The target was adenosine 5'-monophosphoramidase hnt1 from Schizosaccharomyces pombe.

Target sequence: MSCIFCKIVKGDIPCVKLAETALSLAFLDIAPTSKGHALVIPKEHAAKMHELSDESCADILPLVKKVTKAIGPENYNVLQNNGRIAHQFVDHVHFHIIPKPNEEYGLGVGWPSYPISPEEIKALGEEISSKIK

Starting minibinder sequence: GWKELLEPYKDLVFKEFFEKVKEEHPEIFSPEDDEADKYEKALEIYATLVMPGADGLDKVEAAYQ

This is the structural model for those sequences.
Amino acid sequence: MSCIFCKIVKGDIPCVKLAETALSLAFLDIAPTSKGHALVIPKEHAAKMHELSDESCADILPLVKKVTKAIGPENYNVLQNNGRIAHQFVDHVHFHIIPKPNEEYGLGVGWPSYPISPEEIKALGEEISSKIK
Amino acid sequence: GWKELLEPYKDLVFKEFFEKVKEEHPEIFSPEDDEADKYEKALEIYATLVMPGADGLDKVEAAYQ
């Protein structure tokens, strides 16, 4: 297996471990955007969140919450990316905890506005909700 | 090997390490590696290089051969 996060889960590559459950692992990001930047990952290998088992998904956010409280940031982001264009560079689901202590460190933001009318939003909502099972 | 080649860069923050390796040692990457492939490989090397047990980098290098 060539996935770096699978290797970290197996203990083949070192990490600064913070916490672990039966299904998830938390450790410090070695390339942090801010002090305290951490990762929480499922032990199950899946490239994108919607490919992950429900059991693994359900285990992650309680651990993210516990780790965030231990890091103790006043302001922070929780970020999970799916796909290269969405800035995912390792094809194993990982949740970032990124403290935002000031404007210089942490996650930068800058979202464009998507041009969509209220009528189009309503129609889109009906379409999407009809597919939710 | 990679241990001796990359030791001078181990004190860089990862972003600088990654750019330096791409610029100065592109031979570490395969011709078919896209940016994400390079990023992941560099991250594995960097984690192994800067953490205790620098001998691990020889094993990482061998696995990519």

All structures and binding effects described here were predicted by computation, and none was measured.

Design 1, A47→S + M51→F, left predicted affinity about unchanged. In binder helix 3, A47 had only grazed target I13, P14 and I30, whereas serine hydrogen-bonded to the P14 backbone. Phenylalanine at 51 kept the methionine's contacts with target P14 and I30 but exchanged C15 for V16. Elsewhere, binder L43 lost its packing against target I4, and binder D55 approached the like-charged target D12, so gains and losses may have cancelled. The starting sequence remained the current lead.

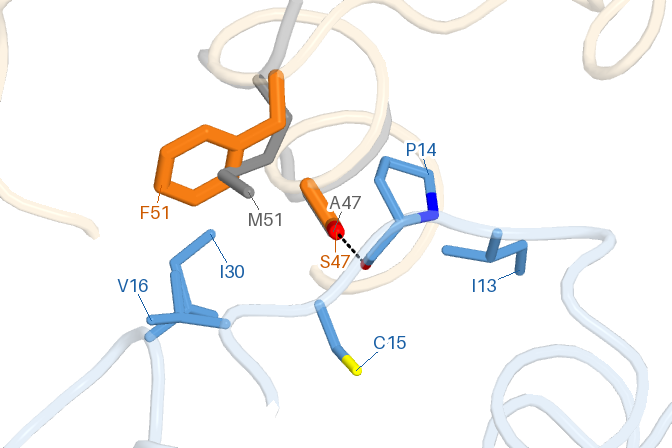
A47→S + M51→F is shown beside target I13, P14, C15, V16 and I30, with old side chains in gray, new ones in orange and target residues in blue. In every panel, a dashed line is a polar contact in that particular model; only those that persist from model to model count as bonds in the text.

Design 2, V21→L + A47→R, came out level with the current lead and was not kept. Binder position 21, in helix 2, had no stable target contact with either side chain. Arginine at 47 lay against target I8, I13 and I30 and hydrogen-bonded to the P14 backbone. The cost of placing a charge among isoleucines may have offset the added packing.

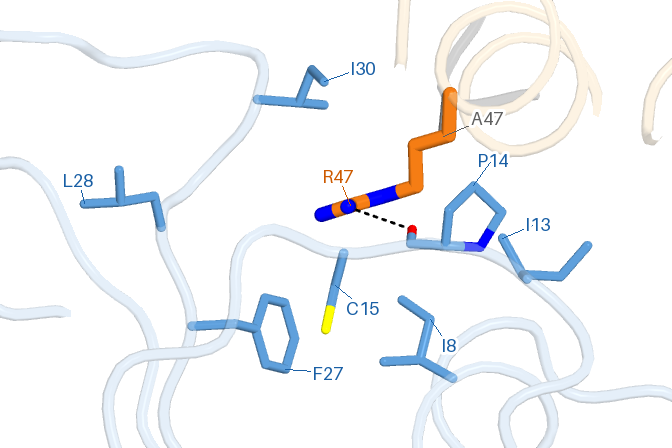
A47→R is shown with target I8, I13, P14, F27 and I30.

Design 3, A36→D, was predicted to bind more weakly. The alanine, in binder helix 3, had rested against target R84 and F89. Although an aspartate might seem a natural partner for that arginine, the variant could not be placed reliably on the target, leaving no new contacts to explain the loss.

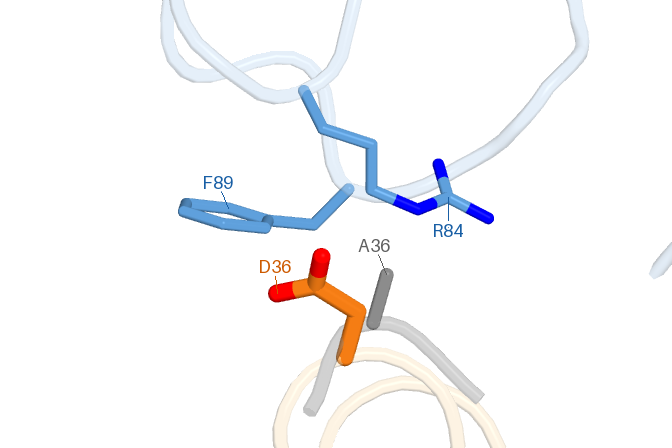
A36→D is shown with target R84 and F89.

In design 4, E40→A + Y46→F, predicted affinity decreased. Binder E40 had hydrogen-bonded to the backbone of target I4 and packed against I4 and V90, while binder Y46 had touched target I30. No dependable bound structure emerged. Alanine cannot make the glutamate's hydrogen bond, a plausible cause, but the two substitutions were not separated.

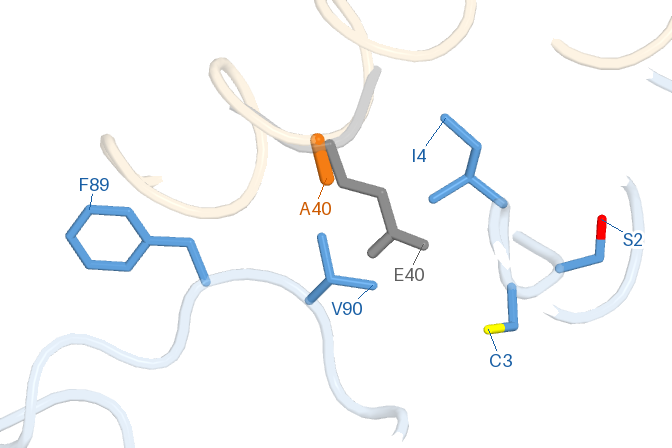
E40→A is shown with target S2, C3, I4, F89 and V90.

Design 5, D33→Y + K41→F, was predicted to bind more tightly. Neither D33, in a binder loop, nor K41, in helix 3, had engaged the target steadily. Both new rings packed against target M1, as did binder D37 and E40, although binder L43 loosened from target I4. Enclosing the nonpolar methionine probably helped, but the share of each ring was unresolved. This design became the current lead.

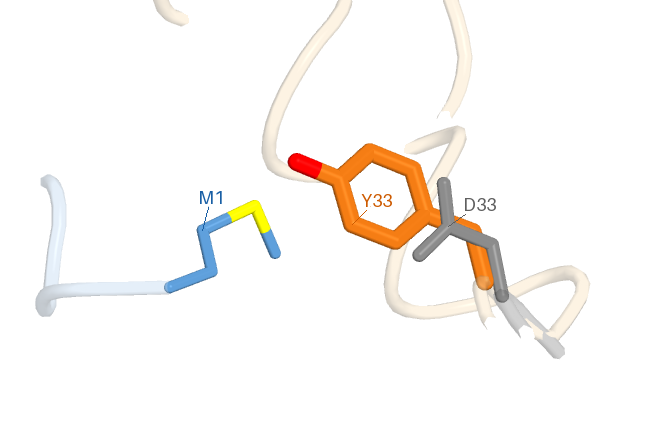
D33→Y is shown with target M1.

Design 6 introduced E40→S, with no clear predicted effect. The glutamate's packing against target M1, I4 and V90 and its bond to the I4 backbone gave way to a serine hydrogen bond with the backbone of target F89. Binder D37 also gained a salt bridge to target R84, and binder Y64 a hydrogen bond to target S2. These polar contacts may have compensated, and the current lead kept E40.

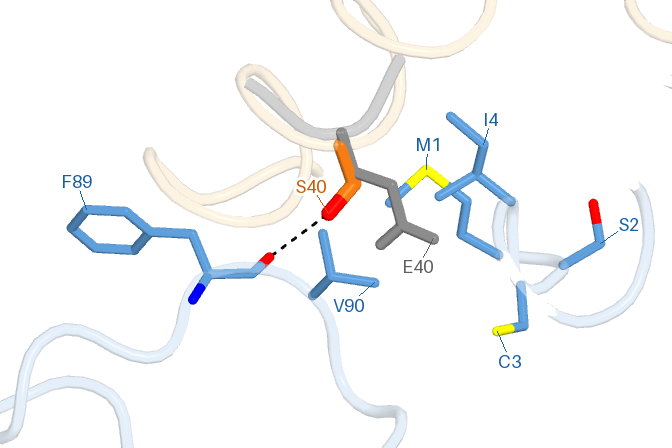
E40→S is shown with target M1, I4, F89 and V90.

Design 7, L43→F + A47→M, was strongly disfavored by the calculation. Both original binder residues had made only glancing contact, L43 with target I4, I30, A31 and V90, and A47 with target I13, P14 and I30. The variant had no trustworthy bound arrangement. Enlarging side chains one helical turn apart may have crowded the interface, but neither could be blamed individually.

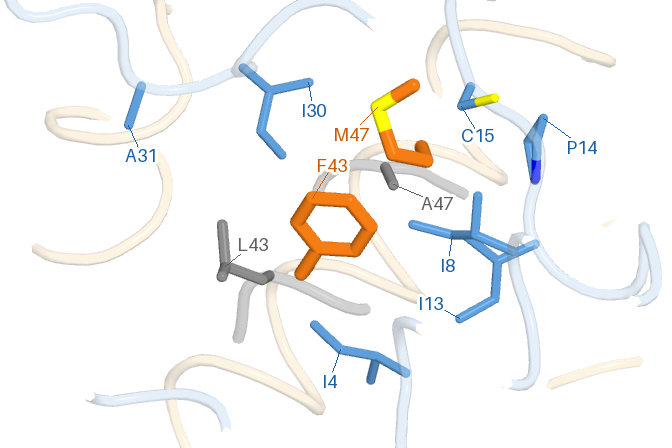
L43→F + A47→M is shown with target I4, I13, P14, I30 and A31.

For design 8, A36→S, the predicted effect was neutral, and the substitution was not retained. Where alanine had simply packed against target R84 and F89, serine stayed against R84 and hydrogen-bonded to it and to the F89 backbone. Binder D37 lost contact with target M1. A small polar residue appeared to fit, though its bonds may only have replaced those it would make with water.

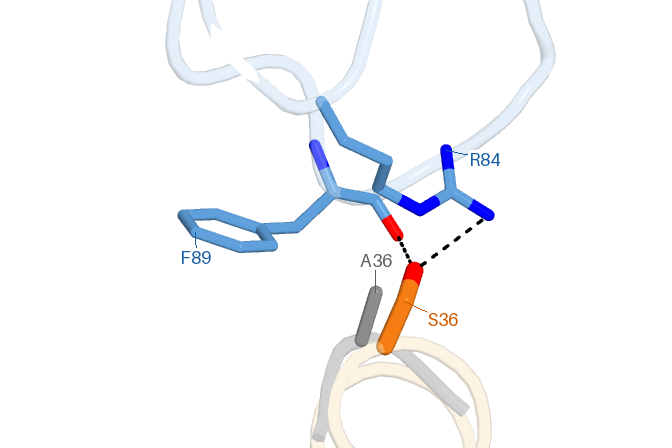
A36→S is shown with target R84 and F89.

Design 9, F41→K + M51→Y, was predicted to bind about as tightly as the current lead, which stayed in place. The restored lysine still touched target M1, and tyrosine added target V16 to the methionine's contacts with P14, C15 and I30. Binder K59 gained a salt bridge to target D12, while binder D37 and E44 lost packing against target M1 and K7, respectively. A ring at 41 thus seemed dispensable, at least alongside Y51.

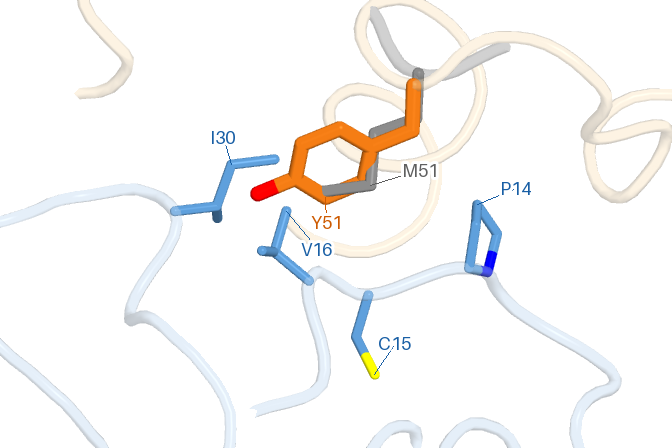
M51→Y is shown with target P14, C15, V16 and I30.

Design 10, E40→M, came out behind in the prediction, and its position on the target was uncertain. Methionine is similar to glutamate in length but could not reproduce its hydrogen bond to the target I4 backbone. Together with the alanine and serine variants, this suggested that binder position 40 needed a polar group able to engage the target's main chain.

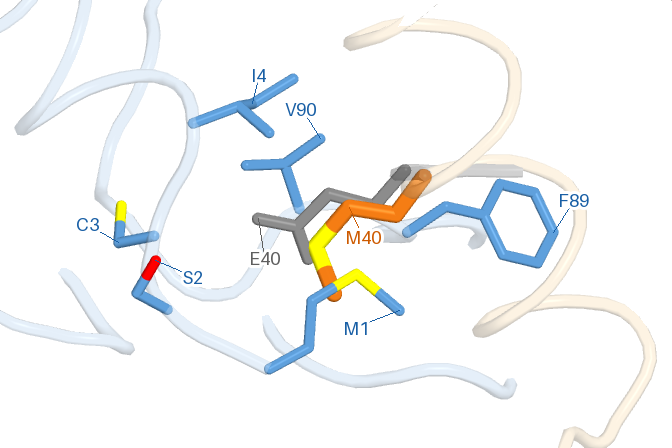
E40→M is shown with target M1, I4, F89 and V90.

Design 11 combined E40→S + Y64→M, and the predicted effect was negative. Serine again traded the glutamate's contacts for a bond to the target F89 backbone. Y64, in binder helix 4, had packed against target M1 and hydrogen-bonded to target K7, whereas methionine made no lasting contact. Because E40→S alone had been neutral, removal of the tyrosine was the likely cause.

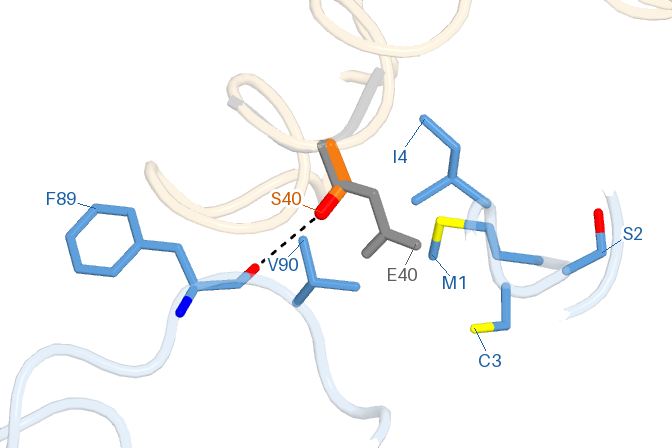
E40→S is shown with target M1, S2, C3, I4, F89 and V90.

With F41→K + Y64→F, design 12 was predicted to bind more weakly. Neither new side chain held on to the target, and binder Y33, D37 and E40 all lost their packing against target M1. Phenylalanine lacks the hydroxyl with which Y64 could bond to target K7. Since F41→K had been tolerated in design 9, this pointed toward position 64, although a joint effect remained possible.

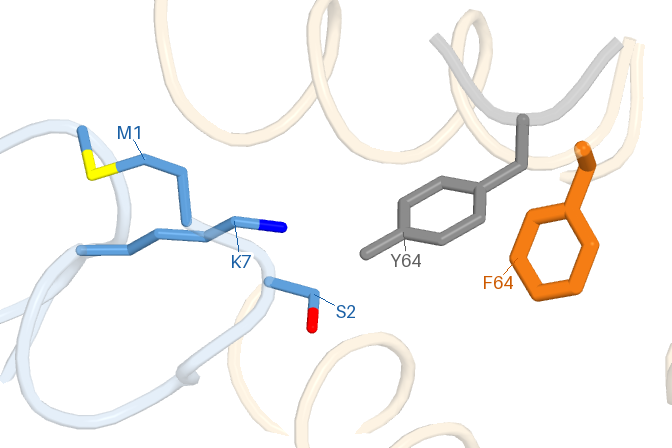
Y64→F is shown with target M1, S2 and K7.

Design 13, A47→W + P52→Q, came out ahead in the prediction. Where alanine had scarcely reached the target, tryptophan packed against target I4, F5, I8, I13, F27 and I30 and hydrogen-bonded to the P14 backbone. Glutamine at 52 touched target P14, where the binder's proline had made no steady contact, and binder L43 regained target I4. Tryptophan plausibly suited this hydrophobic pocket because it offers a broad, uncharged ring together with a hydrogen-bond donor, a combination that serine, arginine and methionine lack. Its effect was not isolated from that of Q52, and both passed into the current lead.

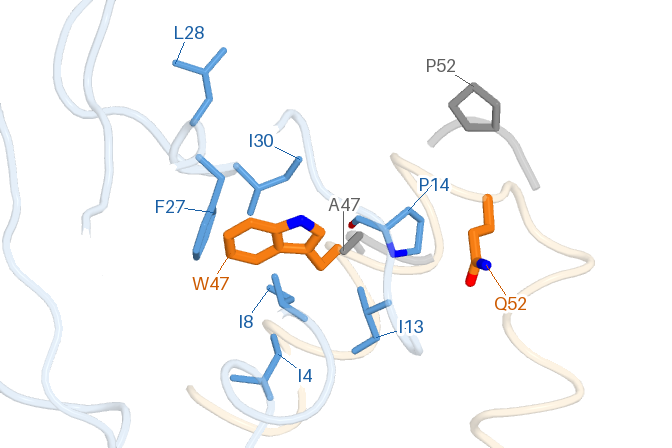
A47→W + P52→Q is shown with target I4, I8, I13, P14, F27 and I30.

In design 14, T48→S, predicted affinity hardly moved. The binder's threonine had no persistent target contact, and serine only brushed target I13, while binder W47 lost its packing against target I4. Position 48 appeared peripheral, and T48 was retained.

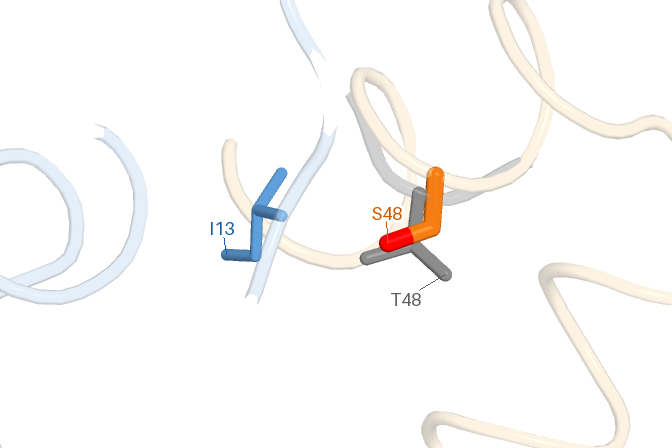
T48→S is shown with target I13.

Design 15, V50→K, was favored by the calculation and became the current lead. Valine and lysine at this position in binder helix 3 both packed against target I30, which lysine can do through its hydrocarbon stem. No other contact changed, so the contacts did not explain the gain.

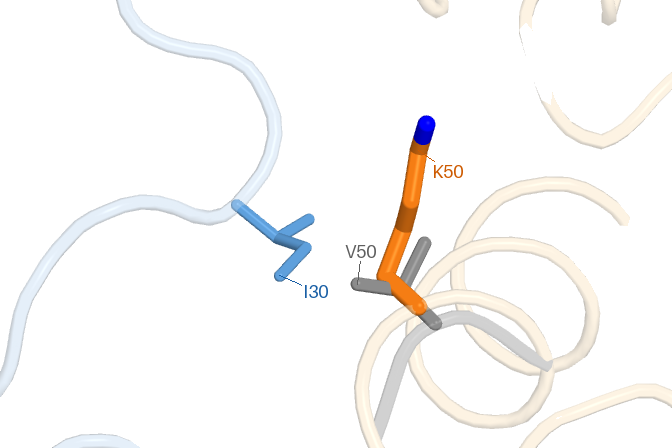
V50→K is shown with target I30.

Design 16 carried A36→E, and predicted affinity decreased sharply. Alanine had touched target R84, whereas glutamate packed against R84 and F89 and formed a salt bridge with R84, to which binder D34 also paired. Elsewhere, however, binder Q52 left target P14 and binder Y64 lost its hydrogen bond to target K7. Accommodating the longer acidic side chain may have shifted the binder at a cost that the salt bridges could not repay.

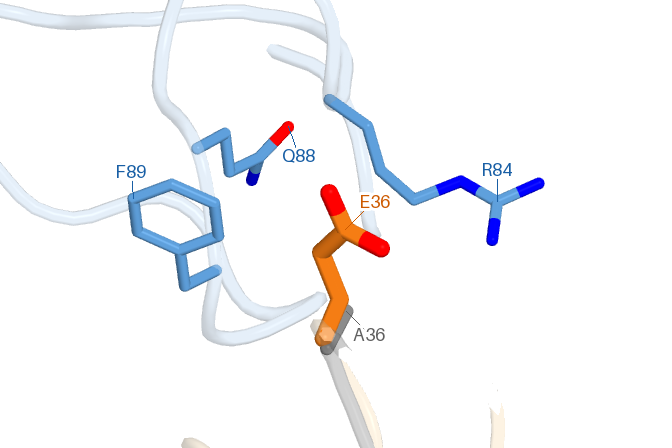
A36→E is shown with target R84, Q88 and F89.

Design 17, Y46→W + Y64→F, fell far behind in the prediction. Tryptophan added target A31 to the tyrosine's contact with I30, but binder F14 lost its own contact with A31, perhaps displaced by the larger ring. The bond from position 64 to target K7 disappeared, as did packing of binder A36 against target R84 and of binder E40 against target M1. Either substitution, or both, could have driven the loss.

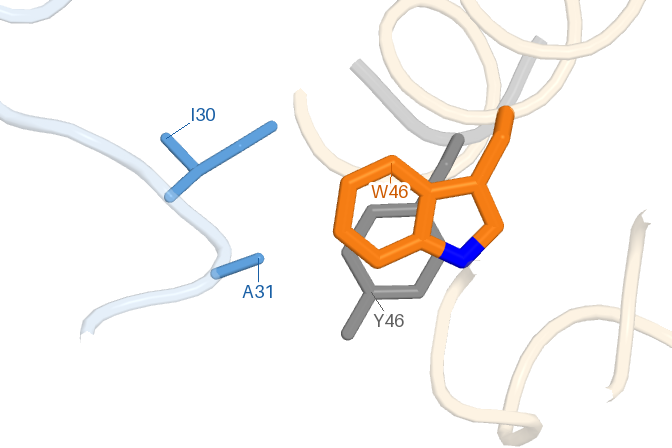
Y46→W is shown with target I30 and A31.

Design 18, A36→S + Y64→M, was disfavored by the calculation. Serine replaced the alanine's packing against target R84 with a hydrogen bond, while methionine gave up the bond to target K7 and found no stable partner. Binder E40 also lost contact with target V90. As A36→S had been neutral in an earlier lead, the result again implicated the loss of Y64.

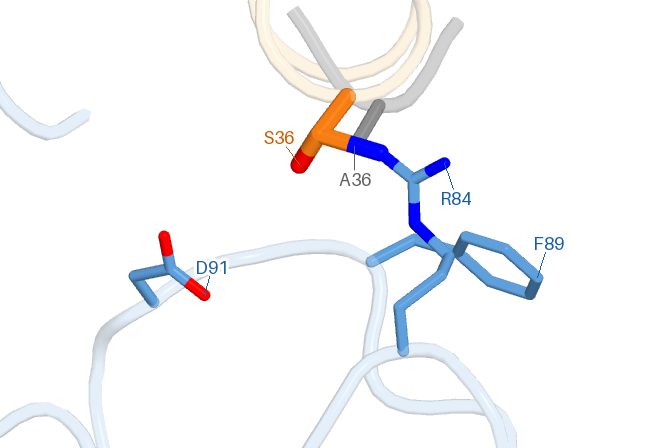
A36→S is shown with target R84, F89 and D91.

The best overall was design 15, which carried D33→Y + K41→F + A47→W + V50→K + P52→Q. It was predicted to bind far more tightly than the starting minibinder, and its interface was modelled with confidence.

Final sequence: GWKELLEPYKDLVFKEFFEKVKEEHPEIFSPEYDEADKYEFALEIYWTLKMQGADGLDKVEAAYQ

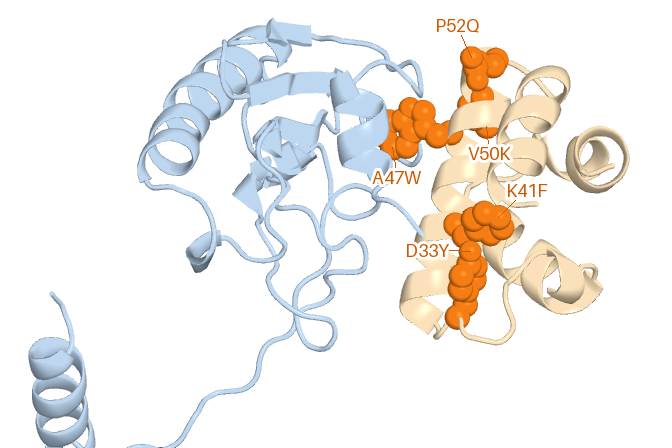
The whole final complex is shown with the target in pale blue, the binder in pale orange and the side chains that differ from the start as orange spheres.

Overall, the predictions favored a binder that laid helix 3 across the hydrophobic surface around target I4, I13, P14 and I30. Tryptophan at binder position 47, introduced with glutamine at 52, filled the pocket there and bonded to the target backbone. Around it, binder L43, Y46 and M51 supplied packing, with aromatic residues tolerated at 51 in the pairs tested. Lysine was preferred to valine at 50 for reasons the contacts did not reveal. Near the target's N-terminus, the predictions favored the binder pair Y33 and F41 against target M1, a hydrogen-bonding glutamate or serine at 40, and tyrosine at 64 to reach target K7. Binder E44 formed a salt bridge with that lysine, and binder F14 and Y39 touched target A31 and F89, respectively, but these positions were never varied. Binder position 36 was best kept small and uncharged, as alanine or serine.

The predictions disfavored acidic residues at binder position 36 despite the neighboring target arginine, nonpolar residues at 40, and every design that replaced Y64. Bulkier residues at 43 and 46 also warranted caution, although each was tested only alongside another substitution. An added hydrogen bond or salt bridge was not in itself enough to raise predicted affinity.